Side-chain replacements in a nanobody directed at a bacterial monooxygenase

The surface covered by this nanobody lay on a bacterial antibiotic biosynthesis monooxygenase, where a helical stretch ran beside a beta sheet. It mixed aliphatic and aromatic side chains with polar and positively charged ones, and one strand offered backbone groups for hydrogen bonding.

Target sequence: MIVRISEIEVYPEYLEEYLKFAVEVAEDSVQKESGVVSIYPMMLISDNHQIRILEIYENQEAYKNHIASKHFQKYKQGTLHMVKSLNLVDTYQLSEENFKRIFKKSKSIK

Starting nanobody (VHH) sequence: QLQLVESGGGLVQAGGSLRLSCTASGFFDAMGWFRQGPGKEREFVASILLLGGRTNYADSVKGRFTISRDNAKNTLYLQMNSLKSEDTAVYYCAAVVNTSKPVLTKPSDYDYWGKGTRVTVSS

The predicted pose of the binder on its target:
């Protein structure tokens, strides 16, 4: 399982437009790609130009499929000029069993 | 899918110039050039970051080669001047979709590769 946080600084004049792209790619990714567990965009309360995206993929193949997808490429192309900086923070999950108990996307149902 | 297609290789006399091109079908945070000479390992030549345009060069090509990008054409270039016989190699375009590394000099830093274009420098 791949767990990562993207740290993105957005130019002030593009913030509203960027948020539309971020929400769209997050919804498209989760709906269209079974290997995408989470693409969850967030904004710092203290600085609304600072975006954080919690990214969770089942494996490396799922990640490769995601970055090649039309919806991700649309996001990348559309937001390139809006992004002042990008930092990709790799993480380790603390427990695989803990994840199954707290992330319910694959079990959201009925 | 995401593809990289190189062109511009050929035969050139030592001291001459060539310009390599790489057309990309998608957007990448970084692109670069690698080369593999006869009997050698694939080695880094140059890289360019999409965000900010920062470039890096191998010491062996610094001052002679220039990496650049045309965003409108989604095309990466390598201008090669003052060519030497040791520049003879197959040149590969490489790209990574998503990265925040400031320097990408290893093949493992890149996700996608072209098939290569051959450059032969004769004395």

All structures here were predicted, and every binding outcome was computed from their interfaces, not measured. Residues are numbered sequentially along each chain, without an antibody scheme.

In the starting model, the binder's Leu2, Phe27, Leu50 and Val97 rested against the helical stretch, and its Asp29 formed a salt bridge with target Lys76. Binder Leu51, Asn98 and Ser100 reached the sheet. Each variant carried one replacement in the binder and was compared with the incumbent, the best design up to that point.

The first variant had phenylalanine in place of Ser100, which had nestled against target Asn87 and Leu88, hydrogen bonding to the former and to the backbone of the latter. With phenylalanine present, predicted binding fell sharply. The complex could no longer be modelled reliably. A bulky ring that cannot make serine's hydrogen bonds probably suited this spot beside the strand poorly.

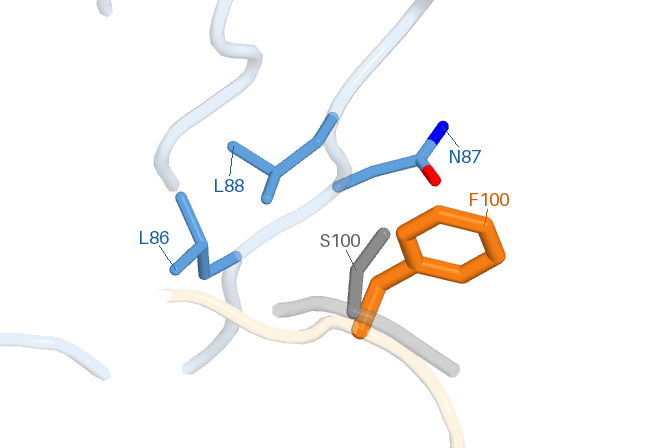
Phenylalanine (new side chain, orange) in place of Ser100 (old side chain, gray), with target Leu86, Asn87 and Leu88 in blue. In every panel, a dashed line is a polar contact in that particular model; a bond that most other predictions lack is treated as absent in the text.

Next came isoleucine in place of Val97, which had leaned on target Ile67 and Phe72. The effect on predicted binding was essentially nil, and valine stayed. Isoleucine kept both contacts and also reached target Ala68. This hydrophobic patch apparently had room for one more carbon but offered little in return for it.

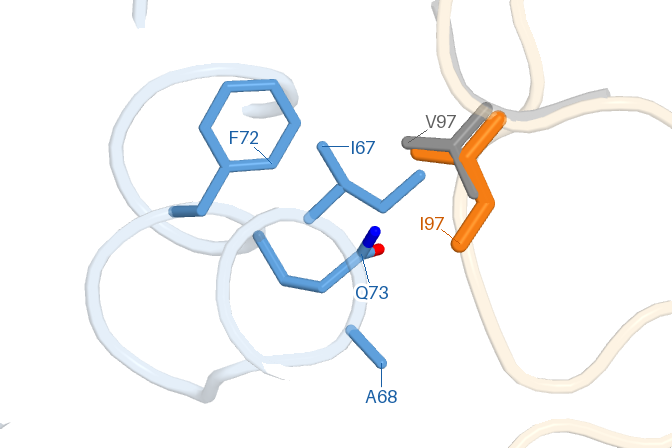
Isoleucine in place of Val97, with target Ile67, Ala68 and Phe72.

Another variant put glutamate in place of Asn98, which had hydrogen bonded to target Lys76 and touched Leu88. For modelled binding, the replacement was inconsequential, and it was not kept. Glutamate formed a salt bridge with target Arg4, hydrogen bonded to Tyr63 and touched Phe72, but it also lay near the target's negative Glu55. That repulsion and the loss of the old contacts may have cancelled the gains, so a new salt bridge is best judged together with its surroundings.

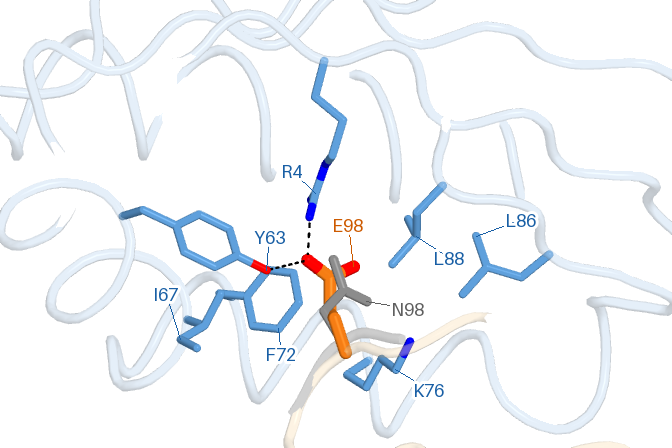
Glutamate in place of Asn98, with target Arg4, Tyr63, Phe72, Lys76 and Leu88.

Glycine was then tried in place of Asp111, which had only grazed target Ile67. In this variant, predicted recognition of the target was about equal to the incumbent's, and aspartate remained. Glycine made no consistent contact, suggesting that the aspartate's light touch had contributed little.

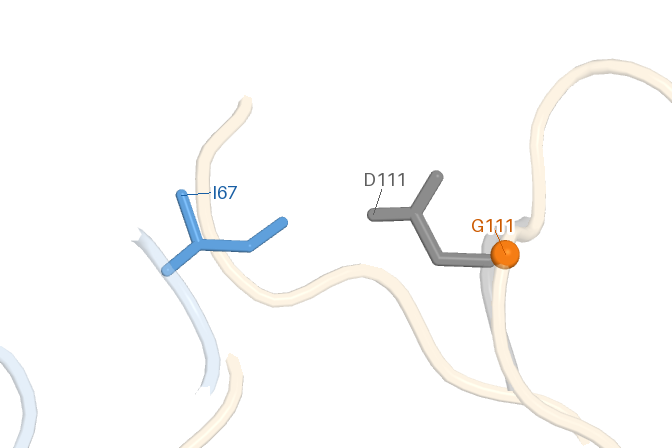
Glycine in place of Asp111, with target Ile67.

Glutamate in place of Asp109 lengthened a side chain that had no regular contact with the target. With glutamate there, computed binding stayed level, and the incumbent stood. The longer acid found no partner either, so keeping the same charge outside the contact surface probably changed little.

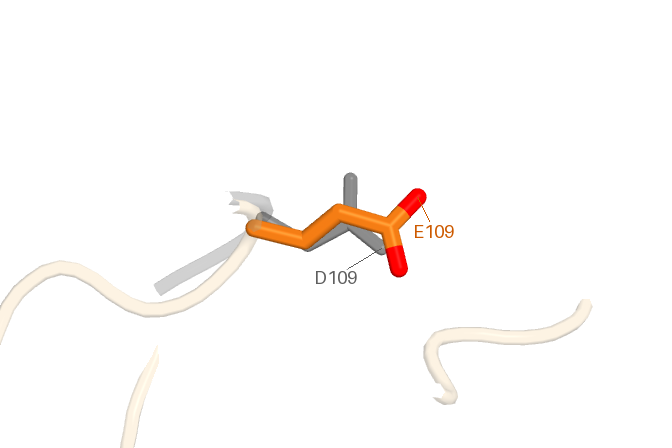
Glutamate in place of Asp109, with no target residue near enough to draw.

Lysine in place of Asp111 reversed the charge of the residue that had brushed target Ile67. What this did to predicted binding was reduce it greatly, and no dependable model of the complex emerged. Because glycine had been tolerated here, losing the acid was an unlikely cause. The added positive charge or length was more plausible, although no contacts were available to confirm it.

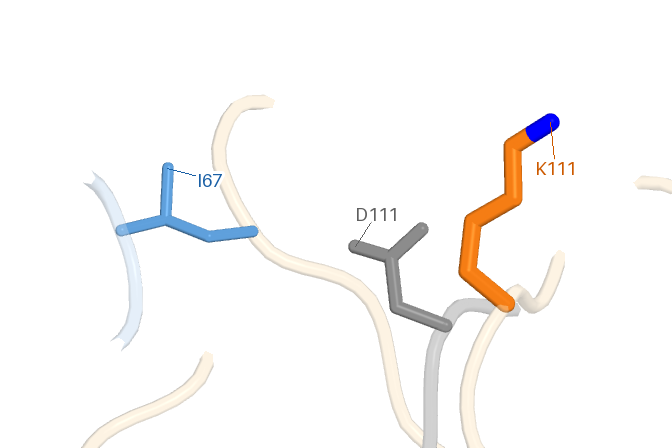
Lysine in place of Asp111, with target Ile67.

The next variant had aspartate in place of Ser100, the hydrogen-bonding partner of target Asn87 and the Leu88 backbone. For predicted binding, the replacement was beneficial, and this variant became the incumbent. Aspartate still lay against both residues and kept the backbone bond, but the bond to Asn87 disappeared, as did binder Leu51's contacts with target Val83 and Ser85. The contacts alone did not explain the gain. One possibility is that a carboxylate accepted the backbone hydrogen bond more strongly than a hydroxyl could.

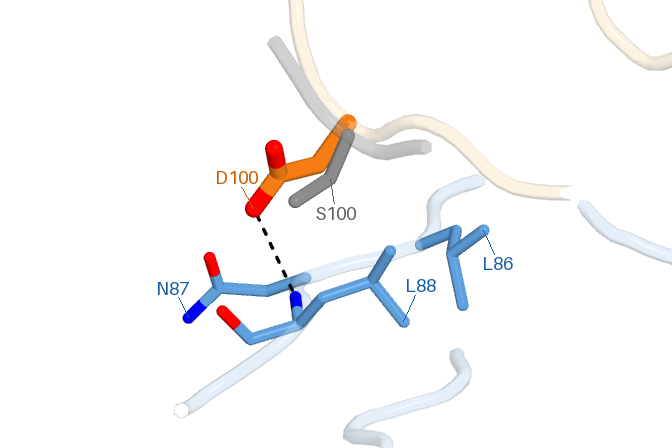
Aspartate in place of Ser100, with target Leu86, Asn87 and Leu88.

With Asp100 carried forward, isoleucine went in place of Gly26, which had scarcely reached target Gln73. Modelled recognition was poorer than in the incumbent. Isoleucine settled against Gln73, and binder Leu51 regained target Val83 and Ser85, but binder Leu2 lost Gln73 and binder Val97 lost target Phe72. A branched side chain restricts a backbone far more than glycine does, and it may have nudged neighbouring parts of the binder out of position.

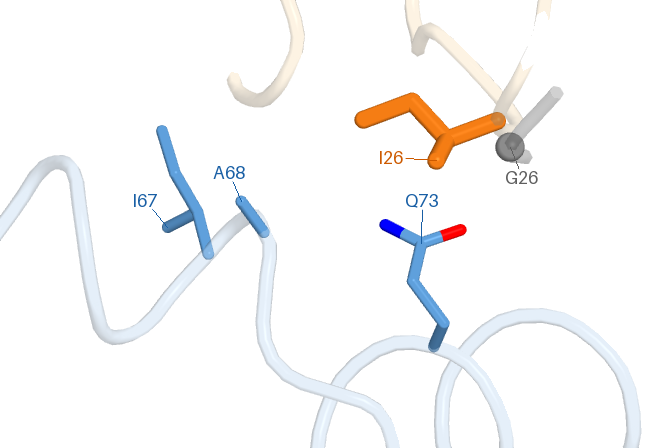
Isoleucine in place of Gly26, with target Ile67, Ala68 and Gln73.

Tyrosine followed in place of Asn98, which by then hydrogen bonded to target Tyr63 and Lys76. With tyrosine installed, predicted binding dropped steeply, and the binder's placement became uncertain. Since the flexible glutamate had been accommodated earlier, the rigid, bulky ring was the likely difficulty at this polar site.

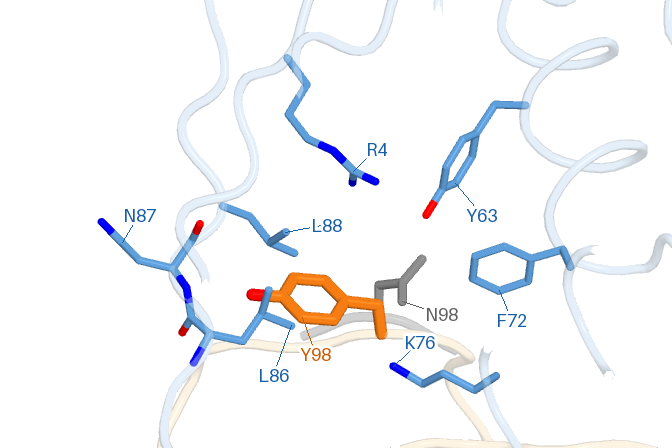
Tyrosine in place of Asn98, overlaid on the incumbent's pose, with target Arg4, Tyr63, Phe72 and Lys76.

Threonine in place of Leu50 shortened a side chain that had rested on target Leu80. This did essentially nothing to computed binding, and leucine was retained. Threonine still met Leu80, while binder Asp111 settled against target Ile67 and binder Asn98 lost its bond to target Tyr63. The contact with Leu80 apparently did not need a full leucine.

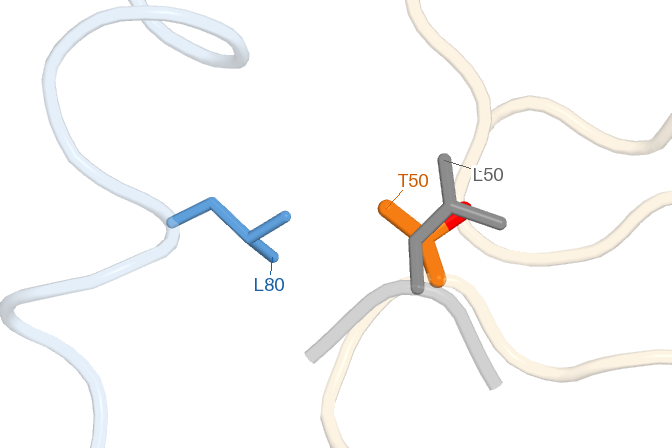
Threonine in place of Leu50, with target Leu80.

Alanine was tried in place of Val97, which had touched target Ile67 and Phe72 and, in this incumbent, hydrogen bonded through its backbone to target Lys76. For predicted binding, the replacement was harmful. Alanine kept only Ile67, and binder Phe27 also lost Lys76. New contacts from binder Leu2 to target Ile67, and from binder Leu51 to target Val83 and Ser85, did not compensate. Taken with the isoleucine result, this suggested that the patch needed at least valine's bulk.

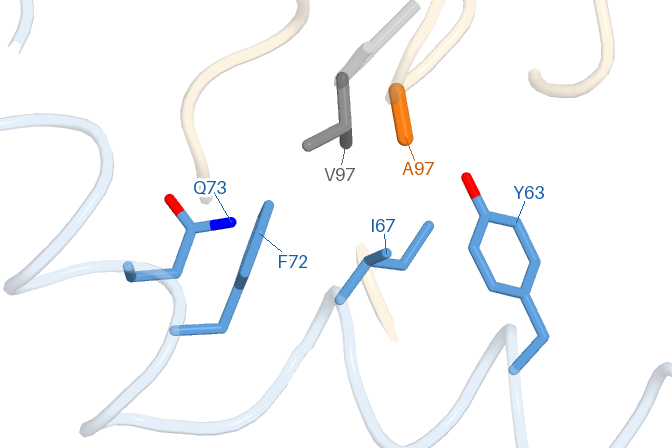
Alanine in place of Val97, with target Tyr63, Ile67 and Phe72.

Aspartate in place of Phe28 altered a residue with no lasting target contact. In this variant, predicted recognition was far poorer than in the incumbent, and no trustworthy binding arrangement was found. Interface contacts could not account for that. The ring may have supported its own loop from within the nanobody, a job ill suited to a small charged group.

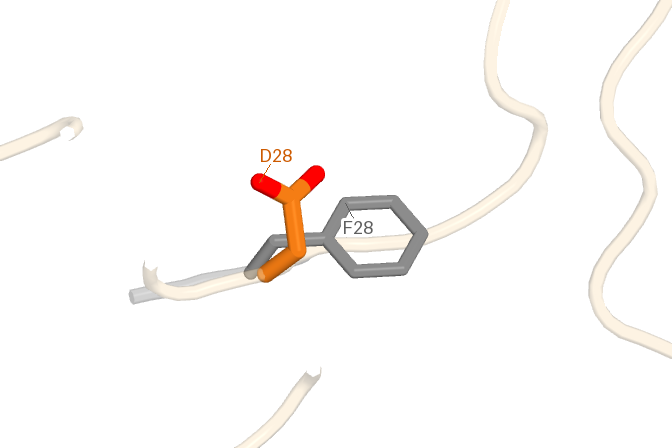
Aspartate in place of Phe28, with no target residue near enough to draw.

Then came leucine in place of Asp100, which had lain against target Asn87 and Leu88 and bonded to the Leu88 backbone. With leucine there, expected binding fell a long way, and the complex had no well-defined geometry. Leucine is close to aspartate in shape but has no hydrogen-bonding group on its side chain. Alongside serine and phenylalanine, it pointed to a need for polarity beside the strand.

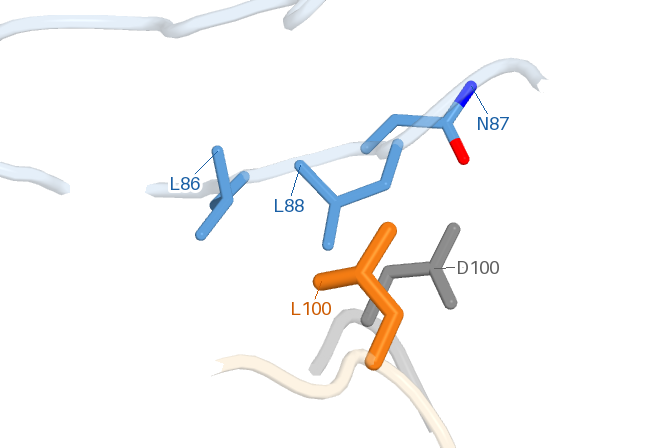
Leucine in place of Asp100, with target Leu86, Asn87 and Leu88.

Leucine went in place of Phe28, which still had no consistent partner on the target. The effect was to reduce predicted binding severely, and the binder could not be positioned with confidence. Hydrophobic character alone thus seemed insufficient. The ring's size or flat shape may have held the neighbouring binder residues Phe27 and Asp29 toward the target.

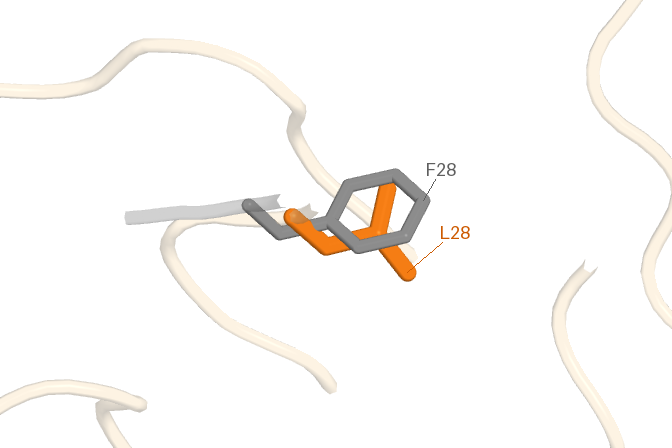
Leucine in place of Phe28, with no target residue within drawing range.

Leucine was also tried in place of Phe27, which had lain against target Lys76 and Gln77 while its backbone hydrogen bonded to Gln73. For modelled binding, this was detrimental. Leucine preserved all those contacts, so they did not explain the decline. Elsewhere binder Asn98 lost its bond to target Tyr63, but the same loss had carried no evident cost in the Thr50 variant.

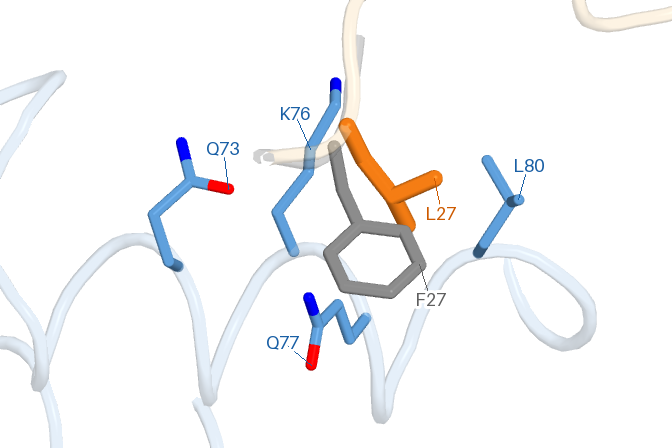
Leucine in place of Phe27, with target Gln73, Lys76 and Gln77.

Another variant had arginine in place of Leu51, which in the incumbent touched target Leu80. Predicted recognition improved, and this variant became the incumbent. Arginine lay against target Val83, with its charge near the target's likewise positive Lys76. That pairing would normally be unfavorable, so the contacts gave no clear explanation. Perhaps arginine's long aliphatic stem covered Val83 while its charged tip stayed hydrated.

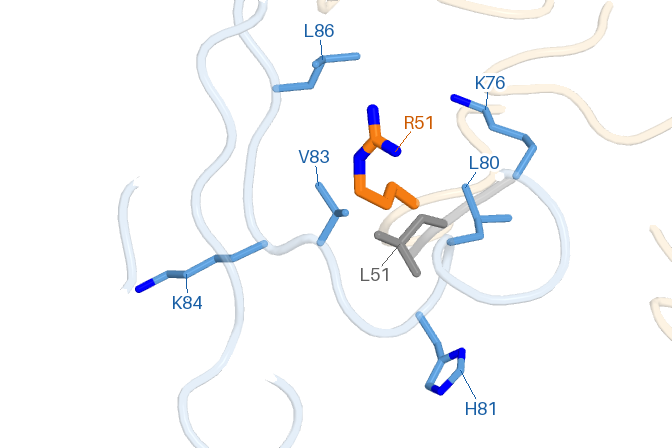
Arginine in place of Leu51, with target Lys76, Leu80 and Val83.

On the design carrying Arg51 and Asp100, asparagine went in place of Phe27, which still touched target Lys76 and Gln77 and bonded through its backbone to Gln73. With asparagine present, computed binding fell drastically, leaving no reliable complex to inspect. The short amide may have offered too little nonpolar surface to the stems of those target side chains.

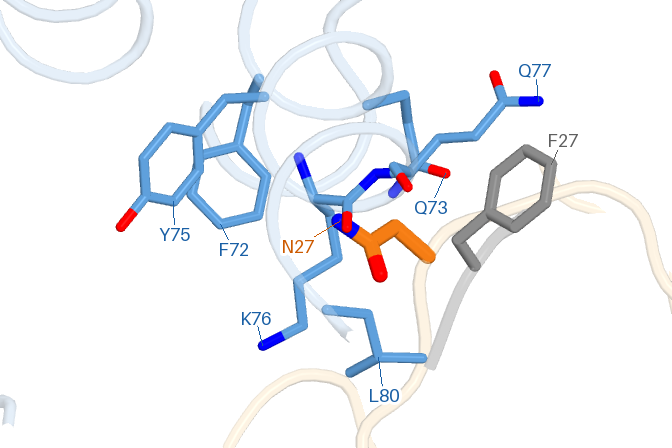
Asparagine in place of Phe27, overlaid on the incumbent's pose, with target Gln73, Lys76 and Gln77.

Threonine was then tried in place of Phe27, starting from the same contacts with target Gln73, Lys76 and Gln77. What it did to predicted binding was improve it, making this variant the incumbent. The contacts were unchanged and did not reveal why. Unlike asparagine, threonine has a methyl group, and unlike leucine or phenylalanine, it branches next to the backbone, which may have favored a useful loop shape.

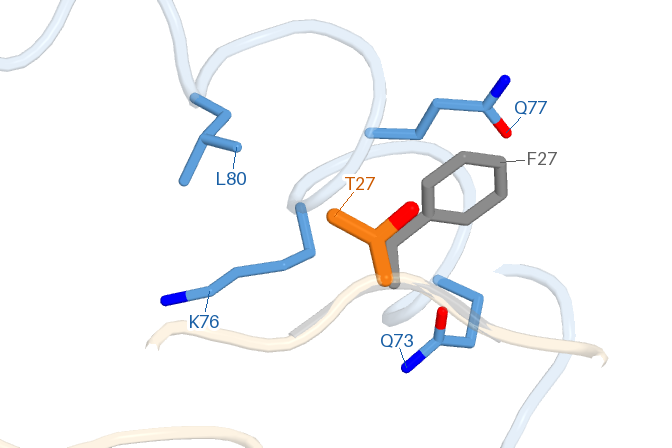
Threonine in place of Phe27, with target Gln73, Lys76 and Gln77.

Methionine followed in place of Thr27, which had rested on target Lys76 and Gln77 with the backbone bond to Gln73. For predicted binding, the replacement made no real difference, and threonine stayed. Methionine kept those contacts and extended to target Leu80. Its flexible chain may have adapted to the helix more readily than leucine's fork, but neither size nor hydrophobicity alone ordered the results at this position.

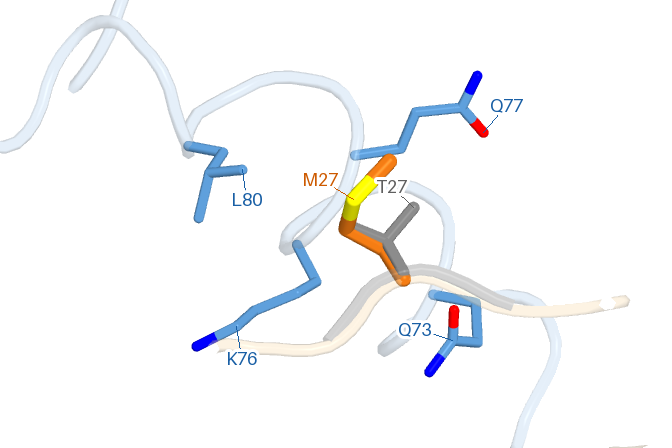
Methionine in place of Thr27, with target Gln73, Lys76, Gln77 and Leu80.

The best design overall combined threonine in place of Phe27, arginine in place of Leu51 and aspartate in place of Ser100. Its predicted binding was far better than the starting design's, and its interface was modelled with confidence.

Final nanobody sequence: QLQLVESGGGLVQAGGSLRLSCTASGTFDAMGWFRQGPGKEREFVASILLRGGRTNYADSVKGRFTISRDNAKNTLYLQMNSLKSEDTAVYYCAAVVNTDKPVLTKPSDYDYWGKGTRVTVSS

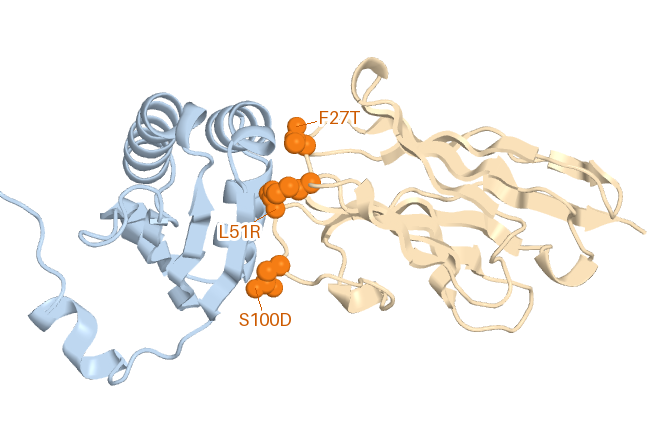
The whole final complex, with the target in pale blue, the binder in pale orange and the side chains that differ from the start as orange spheres.

Along the target's helical stretch, the predictions favored a binder with valine or isoleucine at position 97, covering target Ile67 and Phe72, and threonine or methionine at position 27, against target Lys76 and Gln77. Target Lys76 was a hub, also engaging the binder's Asp29, Asn98 and Val97 backbone, though Asp29 itself was never varied. Binder position 98 suited asparagine or glutamate, either able to hydrogen bond to target Tyr63. Toward the sheet, the predictions favored a small polar residue at position 100, preferably aspartate, bonded to the backbone of target Leu88, and arginine over leucine at position 51, beside target Val83. Binder positions 50 and 109 tolerated the replacements tried.

The predictions weighed most heavily against hydrophobic side chains at binder position 100, tyrosine at 98, asparagine at 27, lysine at 111 and the loss of Phe28, even though that ring had no regular contact with the target. Alanine at 97, isoleucine at 26 and leucine at 27 were also disfavored, though less severely.